# Changes to a minibinder against a sigma-70 factor from Odoribacter

The binder covered a mostly helical surface of an Odoribacter RNA polymerase sigma factor of the sigma-70 family. One helical stretch offered aromatic and aliphatic side chains flanked by lysine and arginine. Another presented threonines and valines, with a short, basic loop just before it.

Target sequence: MEEKDYALISDRELVDRLLIGDEEIVRYLFFDKCTPMFNYILHRFCPCQLDKNELINELYLYLQSDNWYKLRQFDFRSKLTTWLTVVAVRFFQKRKGVLMDYRNQSAPIKEEEKVFDFLPELISKMDVWNAIRKMNNERYRQVLVDLELKDLDPKVLAREMNVTVENLYNIRHRAVKQLIAVIREEEHYV

Starting binder, 65 residues: MSEEAKESVEKIEDLKAEYIAEHGKDSPKGKKKVAFADNAIEIAKNGDPEKAYDAQINYIEELDQ

The two are predicted to dock like this:
């Protein structure tokens, strides 16, 4: 059906159809309805460096990850587009924050450069969350879950762990390195 | 008012209402968040679409402080 009157679909129906993998709703919501908003967010936080459609797809894959863990937290007290705006801002700020932290710390940048190059790609893959669950280091797993899936405030988390925010990001960096090793080991099939 | 400005105002109002329901509006922090939201709404109403998007993003960032 042309148009298909997607604008008339309630937020509850939009979410229900997302949860069952309705590709037409995914295309409408992420790549039509919300595209102007997502493009402006990306312009502000990720100017001119990356393909905007790939970044929007990474947001979609992030939301889809772990059986739509993040989306299932939406409680319909606001409009879905309001909730998506908040999620998108926070998601793309974390990418900007990671890049800014890397560059601010980049006096010996070569070892750190590889880690930052893999982080957005790892978050965008559906297998990443399963790999996090398989990590044996509980501290590293919990830091990745808390910061990337649950969106906990880094200042609060650092205080709870009795570390500085700088130390928290160093732990996250080491956790990402272990995650990459887990992913590569899984690809090392027979 | 443009559709983008109207949507931006609605989003800021949603976030303001959620903040008030969870934290109240009468503490020093609450008064600051509410005042920021009201200013952001004025900017979104009177701005072009880019200023309206900017106003809602600025409020989201303020809420995260």
């Amino acid at each position: 059906m042309e148009e298909k009157d997607y604008a008339l679909i309630s937020d509850r129906e939009l979410v229900d159809r997302l949860l069952i993998g309705d590709e037409e709703i995914v295309r409408y919501l992420f790549f039509d309805k919300c595209t102007p908003m997502f493009n402006y967010i990306l312009h502000r936080f990720c100017p001119c460096q990356l393909d905007k459609n790939e970044l929007i797809n990474e947001l979609y894959l992030y939301l889809q990850s772990d059986n739509w863990y993040k989306l299932r937290q939406f409680d319909f007290r606001s409009k879905l587009t309001t909730w998506l705006t908040v999620v998108a801002v926070r998601f793309f700020q974390k990418r900007k924050g990671v890049l800014m932290d890397y560059r601010n710390q980049s006096a010996p940048i070569k070892e750190e450069e590889k880690v930052f190059d893999f982080l957005p790609e790892l978050i965008s893959k559906m297998d990443v969350w399963n790999a996090i669950r398989k990590m044996n280091n509980e501290r590293y797993r919990q830091v990745l879950v808390d910061l990337e899936l649950k969106d906990l405030d880094p200042k609060v988390l650092a205080r709870e762990m009795n570390v500085t925010v700088e130390n928290l990001y160093n732990i996250r960096h080491r956790a990402v390195k272990q995650l990459i090793a887990v992913i590569r080991e899984e690809e090392h099939y027979v | 008012m443009s559709e983008e400005a109207k949507e931006s105002v609605e989003k800021i109002e949603d976030l303001k209402a959620e903040y008030i329901a969870e934290h109240g509006k009468d503490s020093p922090k609450g008064k600051k968040k509410v005042a920021f939201a009201d200013n952001a709404i004025e900017i979104a109403k009177n701005g072009d679409p880019e200023k309206a998007y900017d106003a809602q993003i600025n409020y989201i960032e303020e809420l995260d402080q």

All structures and effects described here came from computational prediction of the interface, and none was measured.

At the start, the binder's first helix ran along target S78, K79, T81, T82, T85 and V86, and also reached K33. Its third helix lay across target P36, M37, Y40, I41, R44 and F45 and extended over V89 toward R90 and Q93. Each trial changed the best binder so far, called the baseline, and was compared with it.

Trial 1. With P49T, computed binding went up, and the change entered the baseline. Neither proline nor threonine at this third-helix position kept a steady contact with the target, so the contacts do not explain the gain.

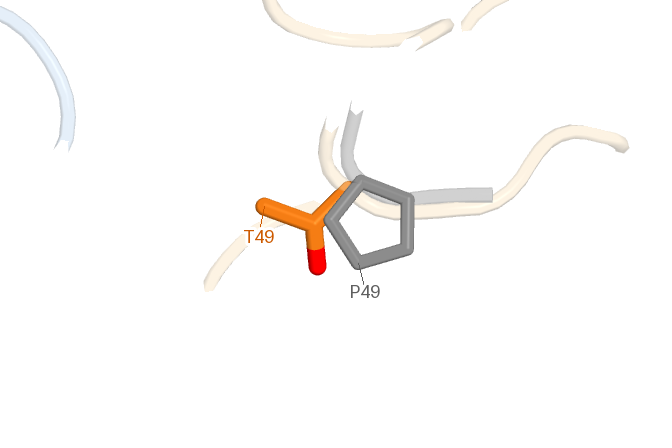
P49T, with no target residue near enough to draw; close-ups show the old side chain in gray, the new in orange and target residues in blue. In every panel, a dashed line is a polar contact in that particular model; the text counts only contacts that most of the models share.

Trial 2. E7Q and D64Y together left computed binding about level, and neither was kept. In the first helix, Q7 gave up the salt bridge to target K33. In the third, Y64 replaced a salt bridge to target R90 with packing against V86 and R90. Binder D14 also lost contacts with the target loop. The new packing may have offset these losses.

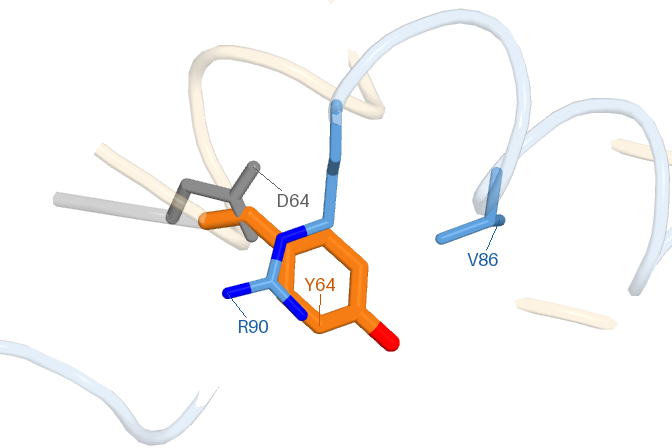
D64Y beside target V86 and R90, with the old binder laid onto the new pose.

Trial 3. I57D sent computed binding far down. Binder I57 had sat in the middle of the third helix's footprint, among target M37, Y40, I41, R44, F45 and V89. The variant could not be placed reliably on the target, probably because a short, charged side chain is costly to bury among mostly nonpolar neighbors.

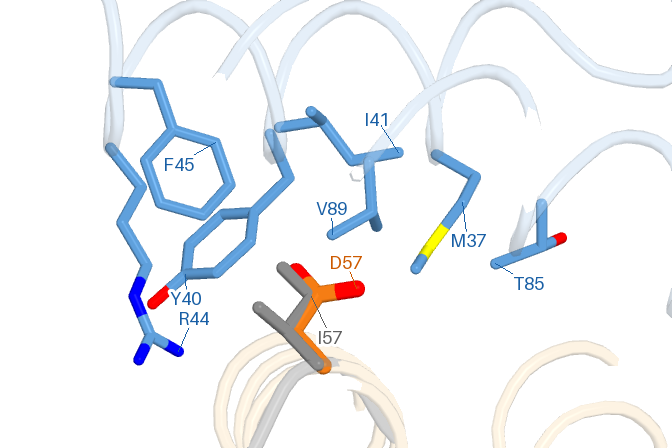
I57D overlaid on the earlier pose, among target M37, Y40, I41, R44, F45, T85 and V89.

Trial 4. Pairing D14Y with Y53I brought computed binding sharply down. Binder D14 had hydrogen-bonded to target T82 and the K79 backbone, whereas Y14 only rested against R77 and S78. Binder Y53 had covered target P36, M37 and Y40, but I53 reached Y40 alone. The salt bridge to target K33, a hydrogen bond to Y40 and another contact with M37 also disappeared. Either change could have caused the drop.

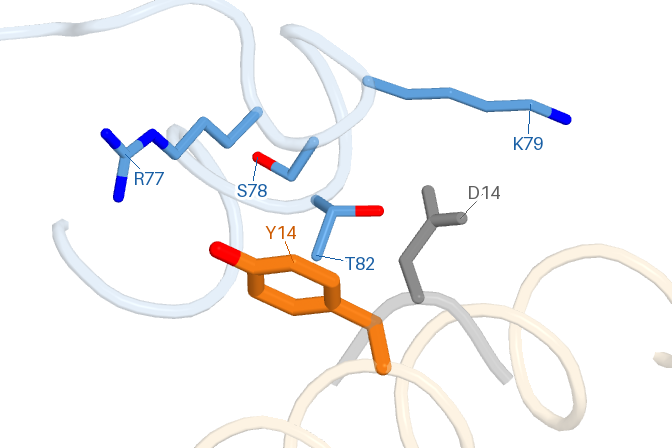
D14Y with target R77, S78, K79 and T82.

Trial 5. After I57L and N58D, computed binding went steeply down, and the prediction gave no trustworthy arrangement of the complex. Leucine branches differently from isoleucine and may have fitted the hydrophobic patch less well. Aspartate put a charge where binder N58 had hydrogen-bonded to target R44. The two effects could not be separated.

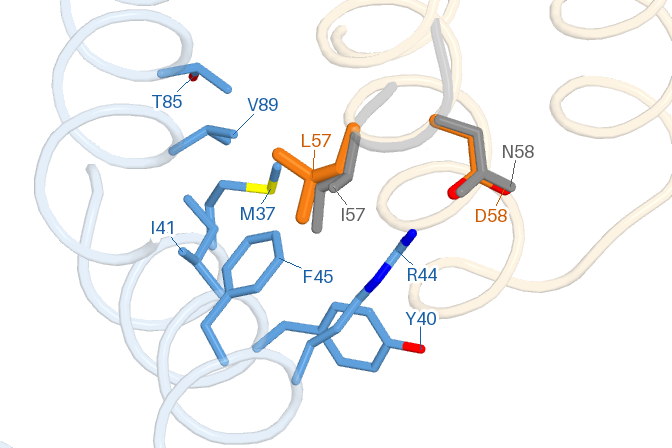
I57L and N58D overlaid on the earlier pose, near target M37, Y40, I41, R44, F45, T85 and V89.

Trial 6. I57L, this time with E61D, took computed binding down. Binder L57 still touched target Y40, I41 and R44, but no longer M37, F45 or V89. The shorter D61 kept the salt bridge to target R44 while losing the packing against F45 and the hydrogen bond to Q93. Binder I60 also lost target T85. Both changes preserved chemical class, which suggests that shape and reach mattered.

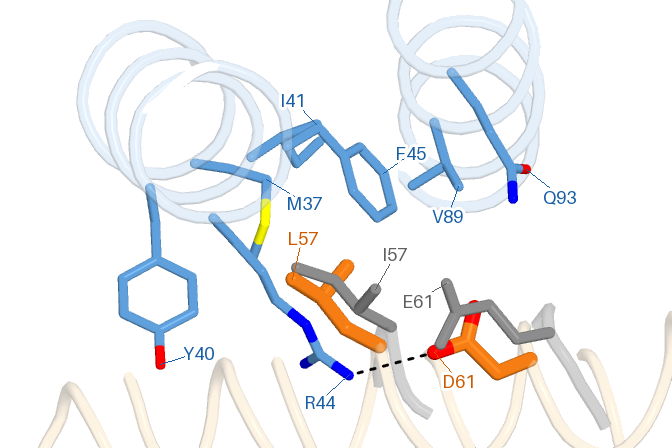
I57L and E61D with target M37, Y40, I41, R44, F45, V89 and Q93.

Trial 7. E50P and E61M moved computed binding up, and both were carried forward. Binder P50 lay against target Y40, as the glutamate had. M61 touched target F45 and Q93, giving up the hydrogen bond to Q93 and the salt bridge to R44. Binder D14 lost its bond to the target K79 backbone. Proline can suit the start of a helix and methionine an aromatic neighbor, but this trial did not show which helped.

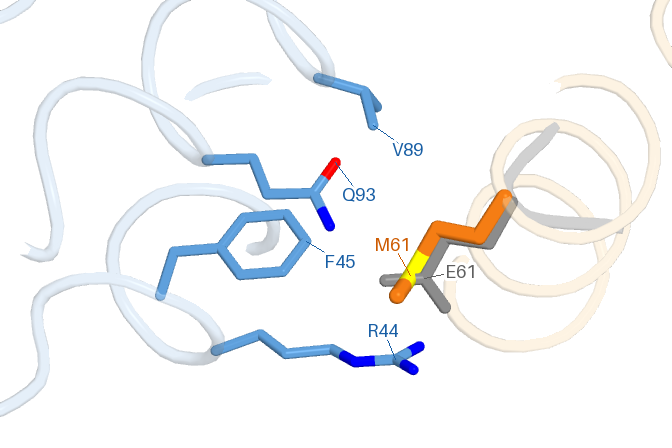
E61M with target R44, F45, V89 and Q93.

Trial 8. Under L15K, computed binding went a long way down. Binder L15, in the first helix, had nestled against target T82 and V86, and the variant had no dependable placement. Those small side chains probably offered a good surface for leucine but little to compensate for burying lysine's charge.

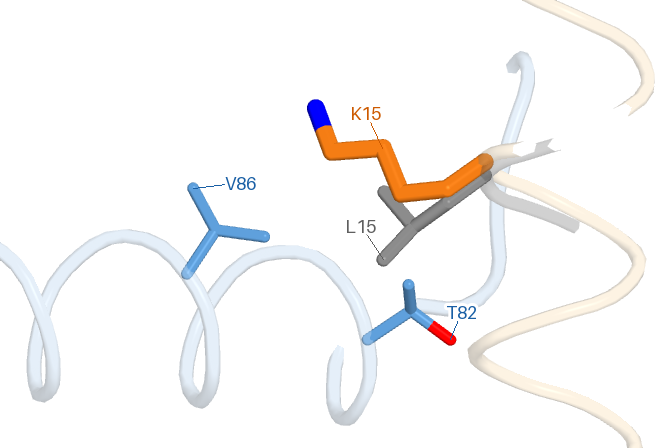
L15K overlaid on the earlier pose, beside target T82 and V86.

Trial 9. Y53R drove computed binding far down. Yet arginine retained the contacts with target P36, M37 and Y40 and added a hydrogen bond to the P36 backbone. Elsewhere, binder E10 gained packing against target K79, and binder E18 lost its hydrogen bond to S78. These contacts do not explain so large a drop, although a positive charge may have been unwelcome on an already basic surface.

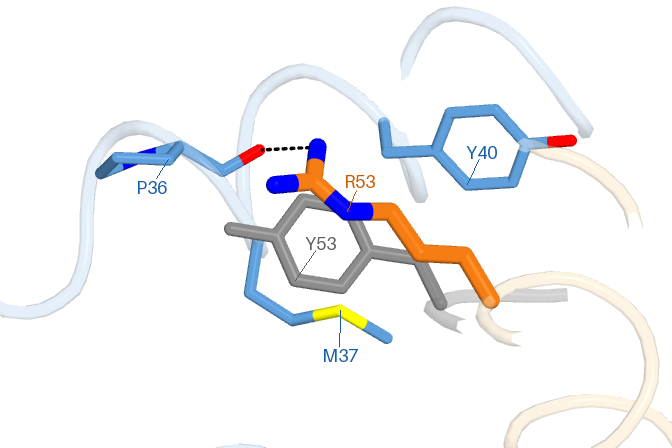
Y53R with target P36, M37 and Y40.

Trial 10. With Q56V, computed binding went up, making this variant the baseline. Both side chains touched target M37 from the third helix, but compact, nonpolar valine plausibly made a better partner for methionine. The first helix gained contacts too: binder K11 packed against target T85, and binder D14 and E18 hydrogen-bonded to the backbones of target K79 and S78, respectively.

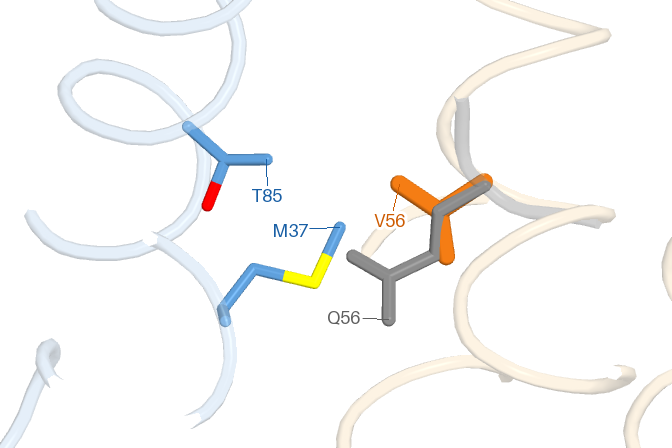
Q56V with target M37 and T85.

Trial 11. The combination of E18S and D54L pulled computed binding sharply down and left the binder's position uncertain. Binder E18 had hydrogen-bonded to the side chain and backbone of target S78, which serine may have been too short to reach. Binder D54 had made a hydrogen bond to target Y40 and a salt bridge to R44, neither possible for a leucine side chain. Either loss could have been responsible.

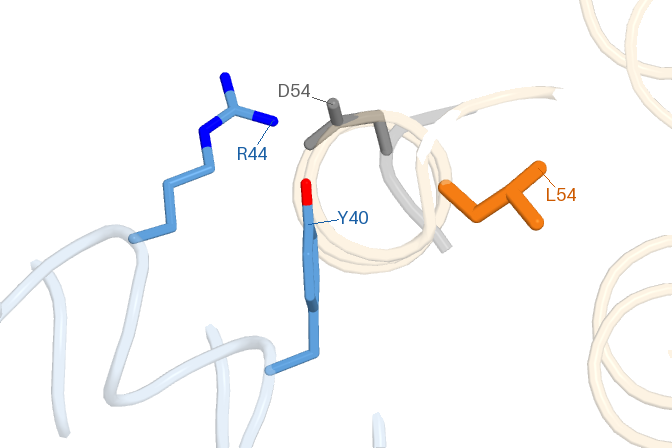
D54L overlaid on the earlier pose, beside target Y40 and R44.

Trial 12. M61E restored the original glutamate, and computed binding stayed about the same, so the baseline kept M61. Packing against target F45 was exchanged for a salt bridge to R44 and a hydrogen bond to Q93. This apparently even trade hints that E50P supplied the gain in trial 7, though the baseline had since acquired V56.

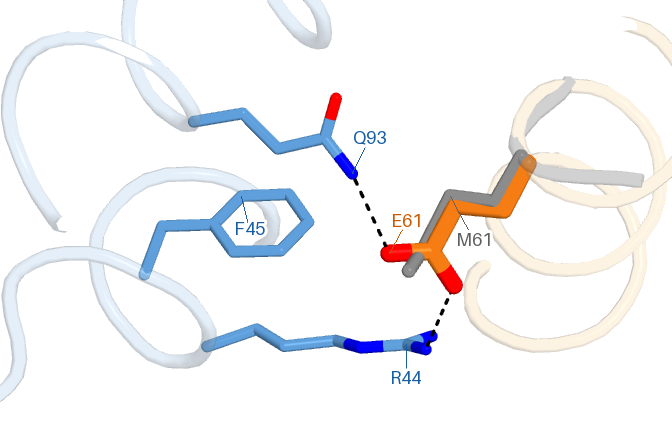
M61E with target R44, F45 and Q93.

Trial 13. Y53F left computed binding essentially unchanged and was not adopted. Phenylalanine covered target P36, M37 and Y40 just as tyrosine had, although binder E10 lost its salt bridge to target K79 and binder I57 its contact with M37. Set beside the arginine result, this suggests that the aromatic ring mattered and the hydroxyl was dispensable.

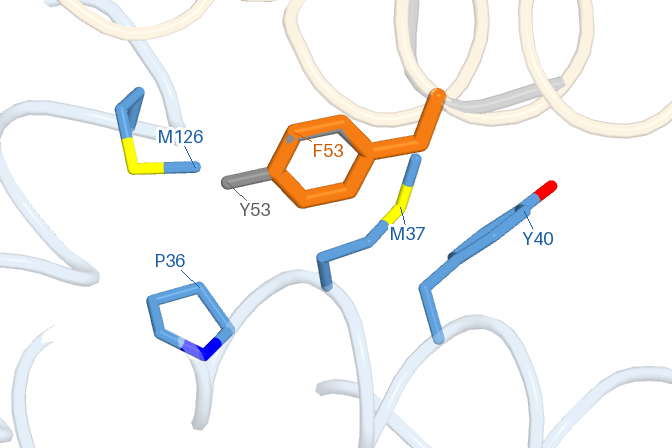
Y53F with target P36, M37, Y40 and M126, with the old binder laid onto the new pose.

Trial 14. When I57A was tried, computed binding went far down, and no reliable complex emerged. Alanine is nonpolar but was probably too small to fill the space among target M37, Y40, I41, R44, F45 and V89. Losing isoleucine's bulk thus appeared costly even without an added charge.

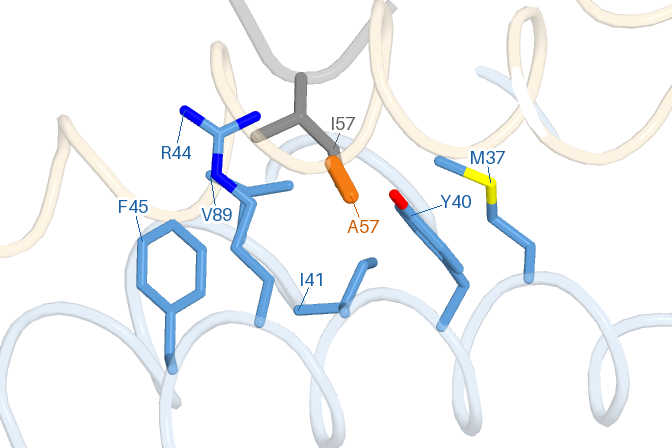
I57A overlaid on the earlier pose, among target M37, Y40, I41, R44, F45 and V89.

Trial 15. L15G with Y53M sent computed binding steeply down, with no convincing placement of the binder. Glycine removed the side chain that had met target T82 and V86, and may have loosened the first helix. Methionine replaced the flat ring over target P36, M37 and Y40 with a flexible chain. The share due to each change remained unknown.

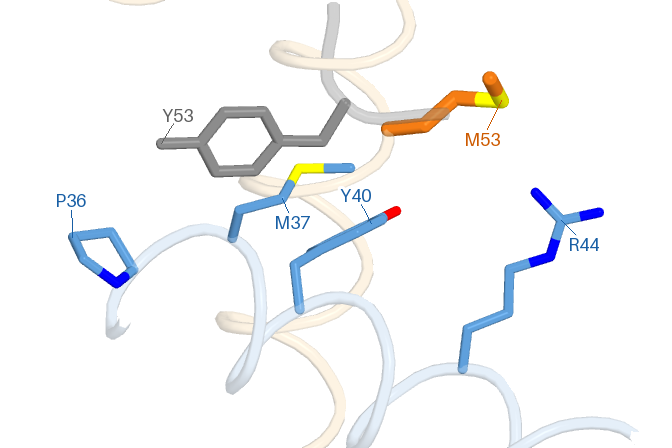
Y53M overlaid on the earlier pose, near target P36, M37, Y40 and R44.

Trial 16. I60L brought computed binding down. Binder I60 had spanned target T85, V86 and V89, whereas leucine met only the valines. Binder L15 also lost target V86, binder I57 lost V89, and binder E18 lost its bond to the S78 backbone. Moving one branch point seems to have disturbed the fit of both helices.

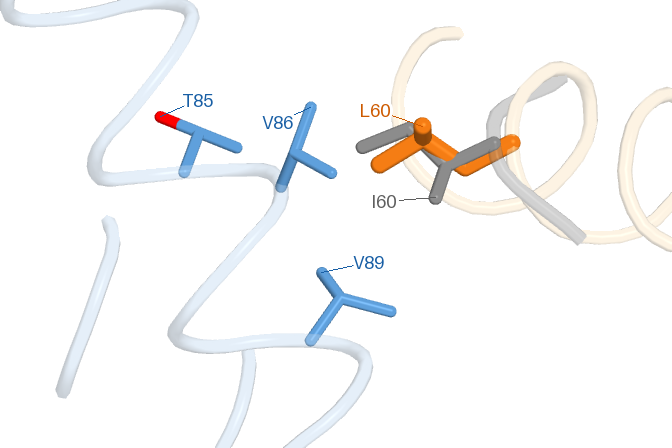
I60L with target T85, V86 and V89.

The best design was the baseline from trial 10, carrying P49T, E50P, Q56V and E61M. Its computed binding was far above that of the start, and its interface was predicted with confidence.

Final binder: MSEEAKESVEKIEDLKAEYIAEHGKDSPKGKKKVAFADNAIEIAKNGDTPKAYDAVINYIMELDQ

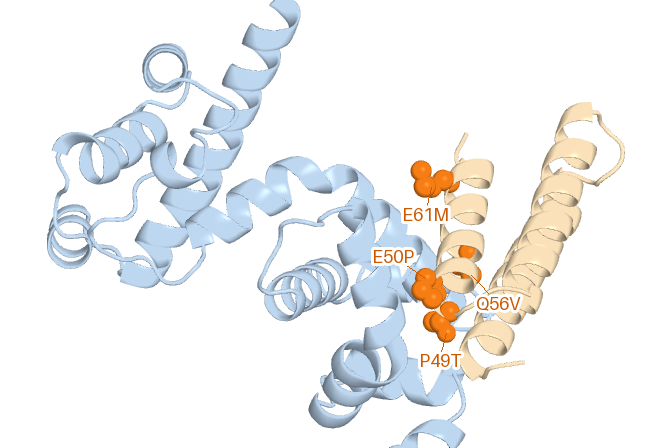
The final complex, with the target in pale blue, the binder in pale orange and side chains that differ from the start as orange spheres.

Against this target, the predictions favored a closely fitted nonpolar center. Binder I57 filled the patch around target Y40, I41 and F45, while binder I60 and L15 covered the threonines and valines. An aromatic ring, tyrosine or phenylalanine, suited binder position 53, and valine at 56 suited target M37. Threonine at binder position 49, and possibly proline at 50, helped without adding direct contacts.

Around that center, the favored design kept binder D14 and E18 hydrogen-bonded to the target loop, and binder D54 and N58 paired with target R44, although these were only changed alongside other positions. Binder position 61 accepted methionine or glutamate, and positions 7 and 64 tolerated a joint change. The predictions argued against the charges tried at binder positions 15, 53 and 57, against shrinking 57, and against treating leucine as interchangeable with isoleucine at 60 and perhaps at 57.